# Substitutions in a minibinder against a glutaredoxin domain

A binder at this site had to meet exposed backbone groups, charged side chains and hydrophobic patches within one small area. Covering such a surface displaces water, and the polar groups that become buried then need new hydrogen-bond partners. The target was a glutaredoxin domain-containing protein from sulfur-oxidizing symbionts, and the starting design was a helical minibinder of 68 residues. All structures and binding effects described here were computed, not measured in experiments.

Target sequence: MNGQEEKTAKVVIYTTQQCKHCRQAKAWLKQHGVPFLDFDVGKPNKIQKKFFSIGGRSVPMFVVGEQQLTGFNPNKLKDFLSRSGLIPSPR

Starting design: SEAEEAIREAFKEKDMAKVSNAIEEALKAGKSKREVKRVVKESLKEFGDDNAYQNFRILKSYIDFLAQ

Folding the sequences together gives this model.
Amino acid sequence: MNGQEEKTAKVVIYTTQQCKHCRQAKAWLKQHGVPFLDFDVGKPNKIQKKFFSIGGRSVPMFVVGEQQLTGFNPNKLKDFLSRSGLIPSPR
Amino acid sequence: SEAEEAIREAFKEKDMAKVSNAIEEALKAGKSKREVKRVVKESLKEFGDDNAYQNFRILKSYIDFLAQ
């Protein structure tokens, strides 16, 4: 019952190298202590195909479990992570 | 055209599901990939933000992915 009890969903962020909003999003996540995995979708490879297959159409895109958020807005990201249980709900 | 307006309206509404559907329908209706990419580029110029160039690059790749 070890790793299954963590329920620590990881944040996946899909990005490109020259994406200003992606850099801002990752900086925000680091500043708020939210661990994440960064997948580069700037090249036509398996990662990009996977991104399209799950509905990815723009960067940045955040995924936690089955939930997705497109675009970087700090308030929306905070709400998204709170709903996903990765940060405390604001009052 | 109807296809071009559908794409433009989807971007105006900021609804990526509608954007995706409008792109697919335009290609099915016989619009070339080049025509669709031009409309997407112009729509992002009009309704996009300062990340528009990156999002255009992604949508170009998506359009190529759909037909290949």

Each mutant was built from, and compared with, the best design at that point, called the parent.

## M to Q at position 16

Changing M to Q at position 16 was predicted to be harmless but brought no gain, so the starting design remained the parent. M16, in the binder's second helix, lay against target R57. Q16 preserved that contact and added a hydrogen bond to target S58, which may only have repaid the cost of taking an amide out of water.

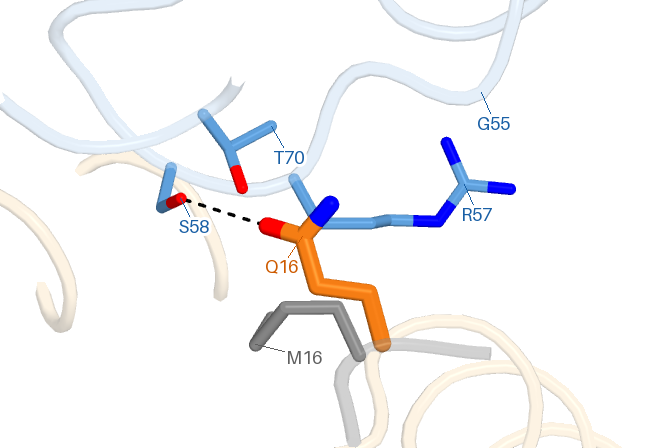
M to Q at position 16 near target R57 and S58, with the old side chain in gray, the new one in orange and target residues in blue. In every panel, a dashed line is a polar contact in that particular model; the description keeps to bonds found in a majority of the models.

## D to S at position 49 and F to I at position 65

The mutant combining D to S at position 49 with F to I at position 65 scored far below the parent and was discarded. In the parent, loop residue D49 touched target H21, while F65 in the fourth helix rested on target K49 and F52. The mutant could not be placed reliably on the target, and neither substitution could be blamed individually.

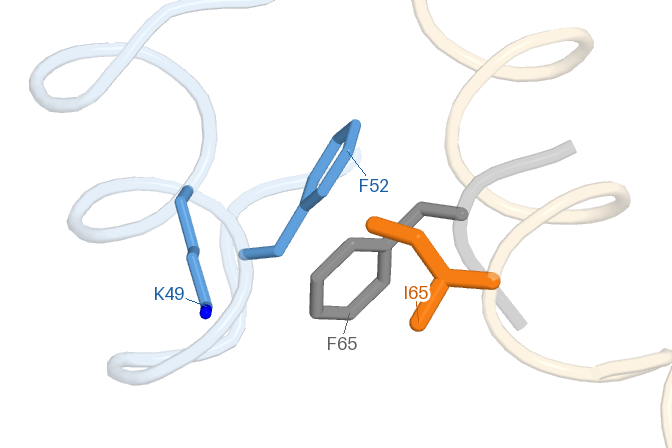
F to I at position 65, with target K49 and F52.

## M to L at position 16 and I to L at position 58

Together, M to L at position 16 and I to L at position 58 were predicted to be very harmful and were dropped. Binder M16 had contacted target R57, and I58, in the fourth helix, had nestled among target T16, V41, R57 and V59. No dependable binding geometry emerged. Both substitutions preserved hydrophobic character, suggesting that shape mattered at one or both positions.

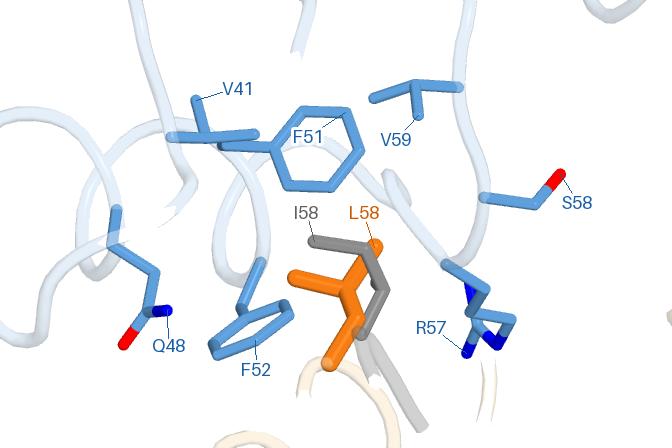
I to L at position 58, with target residues including V41, F51, R57 and V59.

## R to Q at position 57

With R to Q at position 57, the binder scored about level with the parent, which was retained. The binder's own R57, in the fourth helix, had formed a hydrogen bond to target Q18, whereas Q57 found no lasting partner. That bond apparently contributed little.

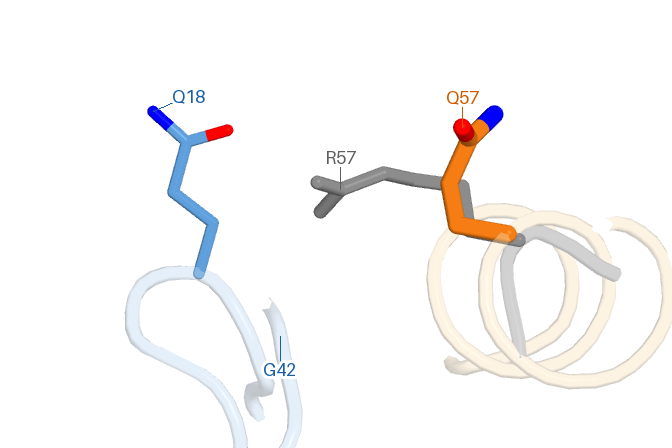
R to Q at binder position 57, with target Q18 and G42.

## Q to H at position 54

The substitution of Q to H at position 54 scored below the parent and was not kept. Both side chains, projecting from the fourth helix, hydrogen-bonded to target T16 and the Q18 backbone and lay against target Q18 and C19. Elsewhere, however, binder D50 lost its packing with target H21, as did binder F65 with target K49. The rigid ring may have preserved the local bonds by shifting the binder.

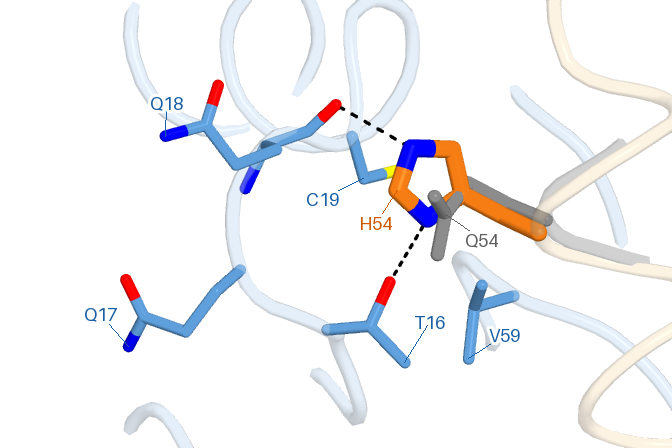
Q to H at position 54, with target T16, Q18 and C19.

## Q to H at position 54 and L to I at position 59

Pairing Q to H at position 54 with L to I at position 59 was predicted to be strongly harmful, and the parent stood. Binder L59, in the fourth helix, had leaned on target R57, but the mutant's placement was too uncertain to assign contacts. Since H54 alone had cost less, I59 probably added to the damage.

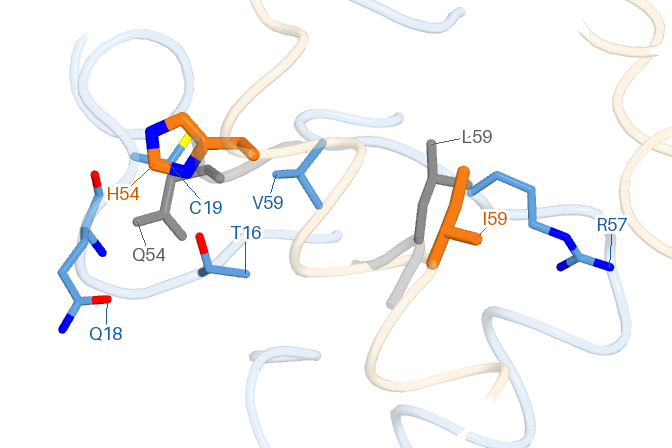
Q to H at position 54 and L to I at position 59, with target T16, Q18, C19 and R57.

## N to S at position 51

A change of N to S at position 51 scored far below the parent and was rejected. From a binder loop, N51 had hydrogen-bonded to the backbones of target H21 and V59 and pressed against H21. S51 only grazed that histidine. Binder D50 also lost its hydrogen bond and packing with target H21, and binder N55 lost its bond to the target V59 backbone. Serine was probably too short to form a bridge that held these neighbours in place.

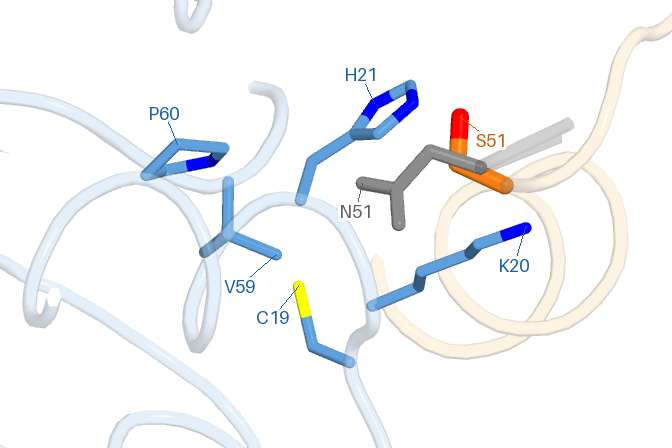
N to S at position 51, with target K20, H21, V59 and P60.

## R to K at position 57

The substitution of R to K at position 57 was predicted to be harmless, though no improvement, and was not adopted. Binder K57 kept the positive charge but gave up the hydrogen bond to target Q18 and made no persistent contact. Taken with the glutamine mutant, this suggested that neither the bond nor the charge was needed.

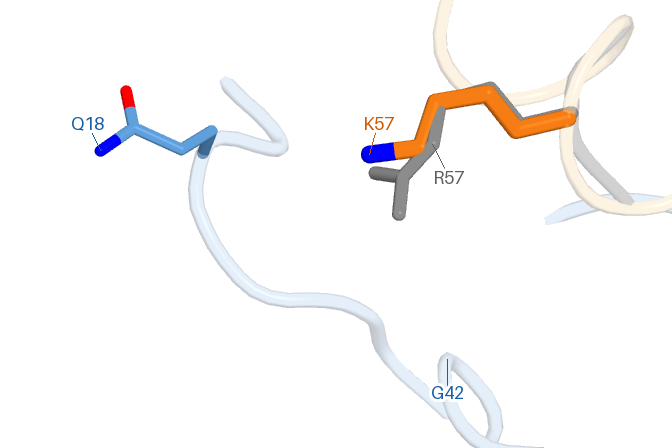
R to K at binder position 57, with target Q18 and G42.

## Y to R at position 62

The mutant with Y to R at position 62 scored far below the parent and was set aside. Y62, in the binder's fourth helix, had packed against target F52 and R57 and hydrogen-bonded to the latter. No reliable complex was obtained with R62. Plausibly, the loss of the aromatic ring was compounded by placing a positive charge beside the target's arginine.

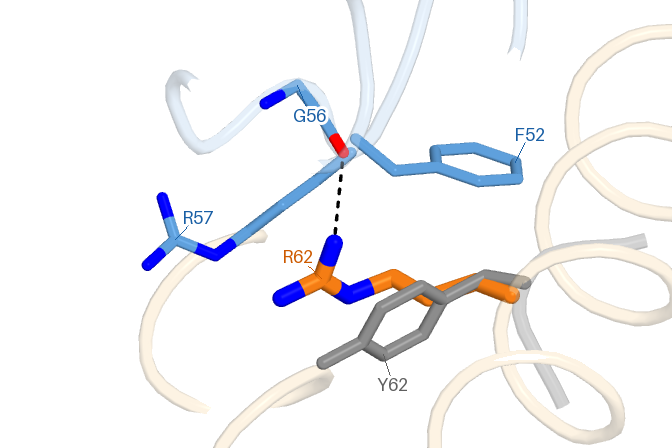
Y to R at position 62, with target F52, G56 and R57.

## D to Q at position 49 and Y to E at position 62

Combining D to Q at position 49 with Y to E at position 62 was predicted to be very harmful, leaving the parent unchanged. Binder D49 had met target H21, and Y62 had met target F52 and R57, but the mutant's contacts were unresolved. A charge complementary to the arginine seemed insufficient to replace tyrosine, although Q49 could have contributed to the loss.

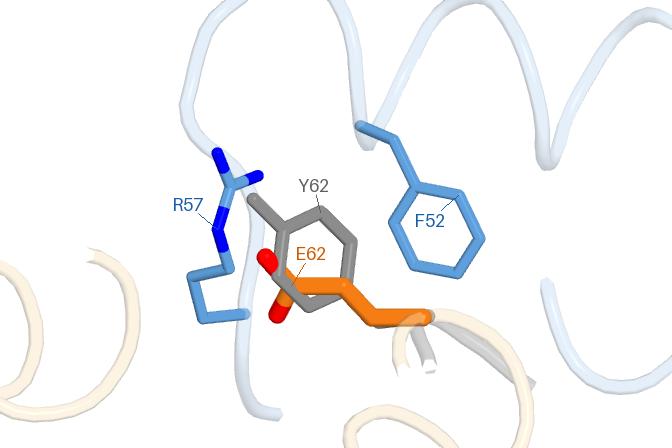
Y to E at position 62, with the mutant laid onto the parent's pose beside target F52 and R57.

## S to N at position 20

Changing S to N at position 20 was predicted to be harmful and was not carried forward. S20, in the binder's second helix, had both touched and hydrogen-bonded to target R57, while N20 kept only the packing. Binder M16, D50 and F65 also lost their packing against target R57, H21 and K49, respectively. The amide may have fitted poorly enough to displace the binder.

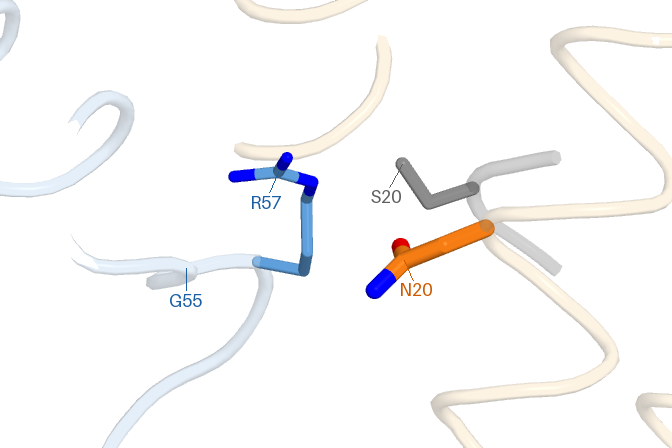
S to N at position 20, with target G55 and R57.

## N to H at position 55

With N to H at position 55, the design scored below the parent and was dropped. Like N55, H55 in the fourth helix sat against target S58 and hydrogen-bonded to the target V59 backbone. Only the packing of binder D50 against target H21 disappeared, so the contacts did not clearly explain the decline.

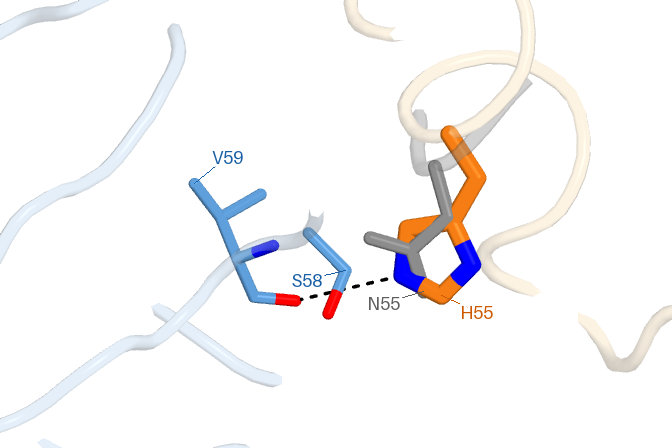
N to H at position 55, with target S58 and V59.

## E to A at position 25

The mutant carrying E to A at position 25 scored on a par with the parent and did not replace it. Neither side chain at this position in the second helix engaged the target steadily, consistent with the neutral result.

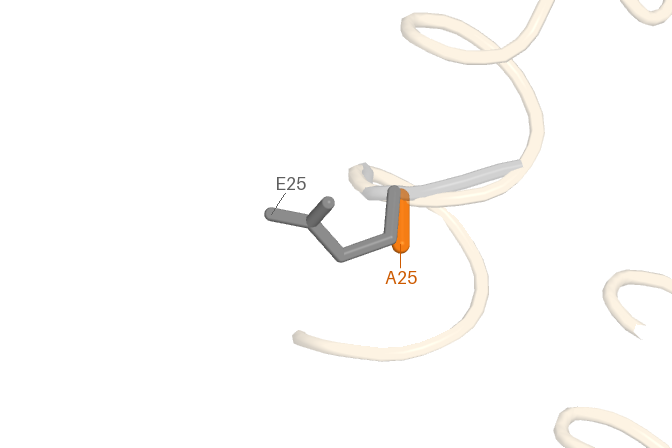
E to A at position 25, with no target residue close enough to be drawn.

## Y to V at position 62 and F to S at position 65

Introducing Y to V at position 62 with F to S at position 65 was predicted to be severely harmful, and neither was kept. The binder's rings had together covered target K49, F52 and R57, and without them no trustworthy arrangement was found. The smaller side chains probably left this patch poorly covered, though their separate effects were unknown.

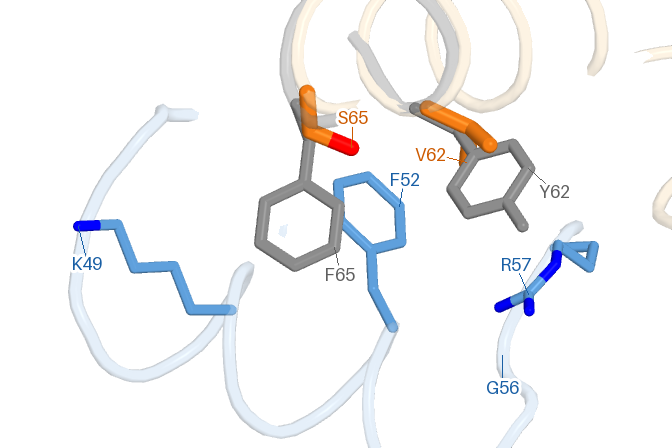
Y to V at position 62 and F to S at position 65, with the mutant laid onto the parent's pose beside target K49, F52 and R57.

## L to I at position 59

On its own, L to I at position 59 scored below the parent and was rejected. Binder L59 had rested against target R57, which I59 scarcely reached. Isoleucine branches closer to the backbone, and this likely drew its bulk away from the arginine.

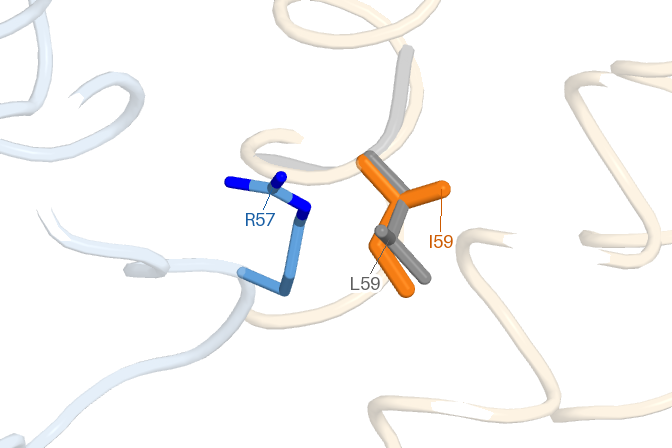
L to I at position 59, with target R57.

## Q to S at position 54

The substitution of Q to S at position 54 scored above the parent, and this mutant became the new parent. Binder S54 retained the hydrogen bond to the target Q18 backbone and the contact with target C19. It gave up the bond to target T16 and the packing with Q18, and binder D50 no longer lay against target H21. These losses did not explain the gain. Serine may have satisfied the backbone with less crowding than glutamine or histidine.

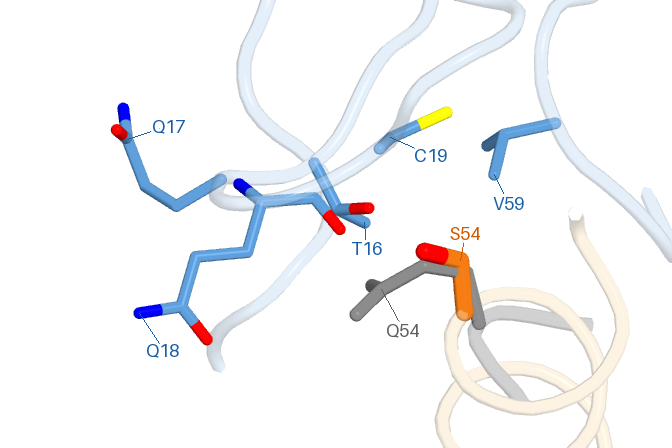
Q to S at position 54, with target T16, Q18 and C19.

## F to H at position 65

Changing F to H at position 65 was predicted to be helpful, and it joined S54 in the parent. Binder F65 had contacted target K49 and F52, whereas H65 met only F52, and binder S61 lost its contact with that ring. Again, no added contact accounted for the result. A smaller, more polar ring may have suited this end of the interface while preserving aromatic packing.

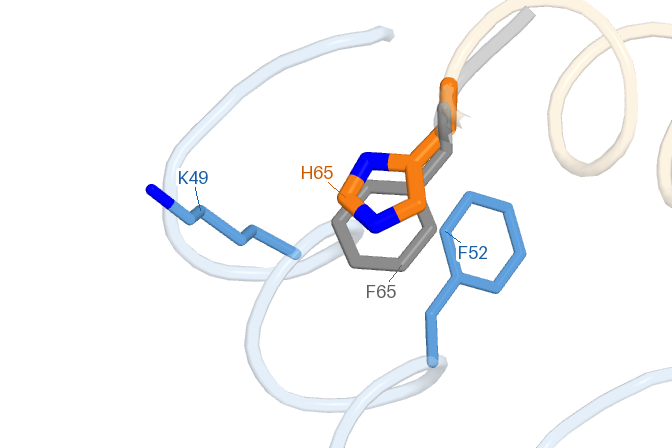
F to H at position 65, with target K49 and F52.

## S to G at position 20 and E to A at position 25

The mutant with S to G at position 20 and E to A at position 25 scored above the parent, and both substitutions were carried forward. Binder G20 lost serine's hydrogen bond and only brushed target R57, while A25 still made no stable contact. Binder M16 gained packing against target S58, perhaps because glycine let the second helix settle differently. The earlier neutral result for A25 pointed toward G20, but glycine was never tested alone.

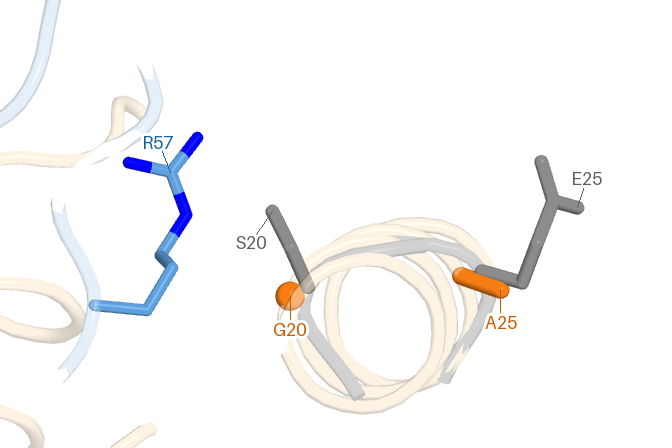
S to G at position 20 and E to A at position 25, with target R57.

## G to A at position 20

The substitution of G to A at position 20 scored far below the parent, so glycine stayed. Binder A20 made fuller contact with target R57 than G20 had. Its methyl group may have crowded the arginine without offering the compensating hydrogen bond that serine had supplied.

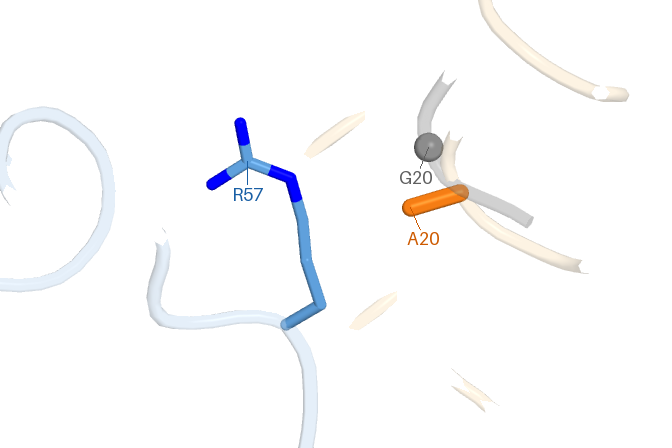
G to A at position 20, with target R57.

## The final design

The best design carried S to G at position 20, E to A at position 25, Q to S at position 54 and F to H at position 65. It scored far above the starting design, and its interface was predicted with confidence.

Final sequence: SEAEEAIREAFKEKDMAKVGNAIEAALKAGKSKREVKRVVKESLKEFGDDNAYSNFRILKSYIDHLAQ

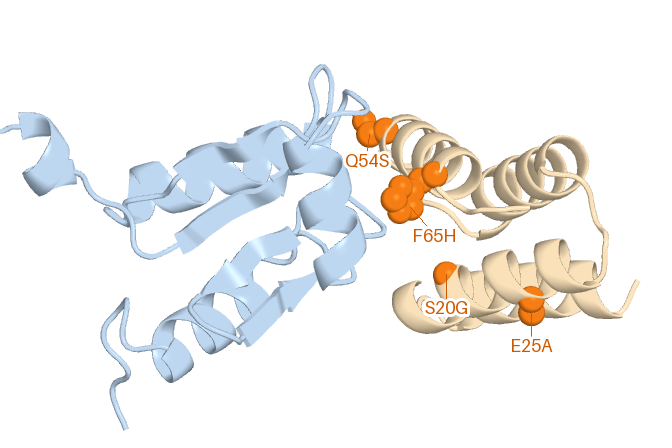
The whole final complex, with the target in pale blue, the binder in pale orange and the side chains that differ from the start as orange spheres.

## What the predictions favored

On the polar side of the site, the predictions favored compact side chains that hydrogen-bonded to the target backbone. In the final complex, binder N51 reached the backbones of target K20, H21 and V59, binder N55 that of V59, and binder S54 that of Q18. Binder D50, which was never varied, added a salt bridge to target K20. Serine at binder position 51 and histidine at 54 or 55 were disfavored.

The hydrophobic centre was binder I58, set among target T16, V41, F51, R57 and V59, although its role was never tested in isolation. Around it, the predictions favored leucine at binder position 59 against target R57, tyrosine at 62 across target F52 and R57, and histidine at 65 beside F52. Glycine at binder position 20, tested alongside A25, was preferred next to target R57, while binder positions 16, 25 and 57 tolerated the single substitutions tried.

The predictions argued against alanine or asparagine at binder position 20, isoleucine at 59 and removal of the ring at 62. Overall, they favored a binder that satisfied the exposed backbone and enclosed target R57 without crowding it, even at the cost of individual contacts.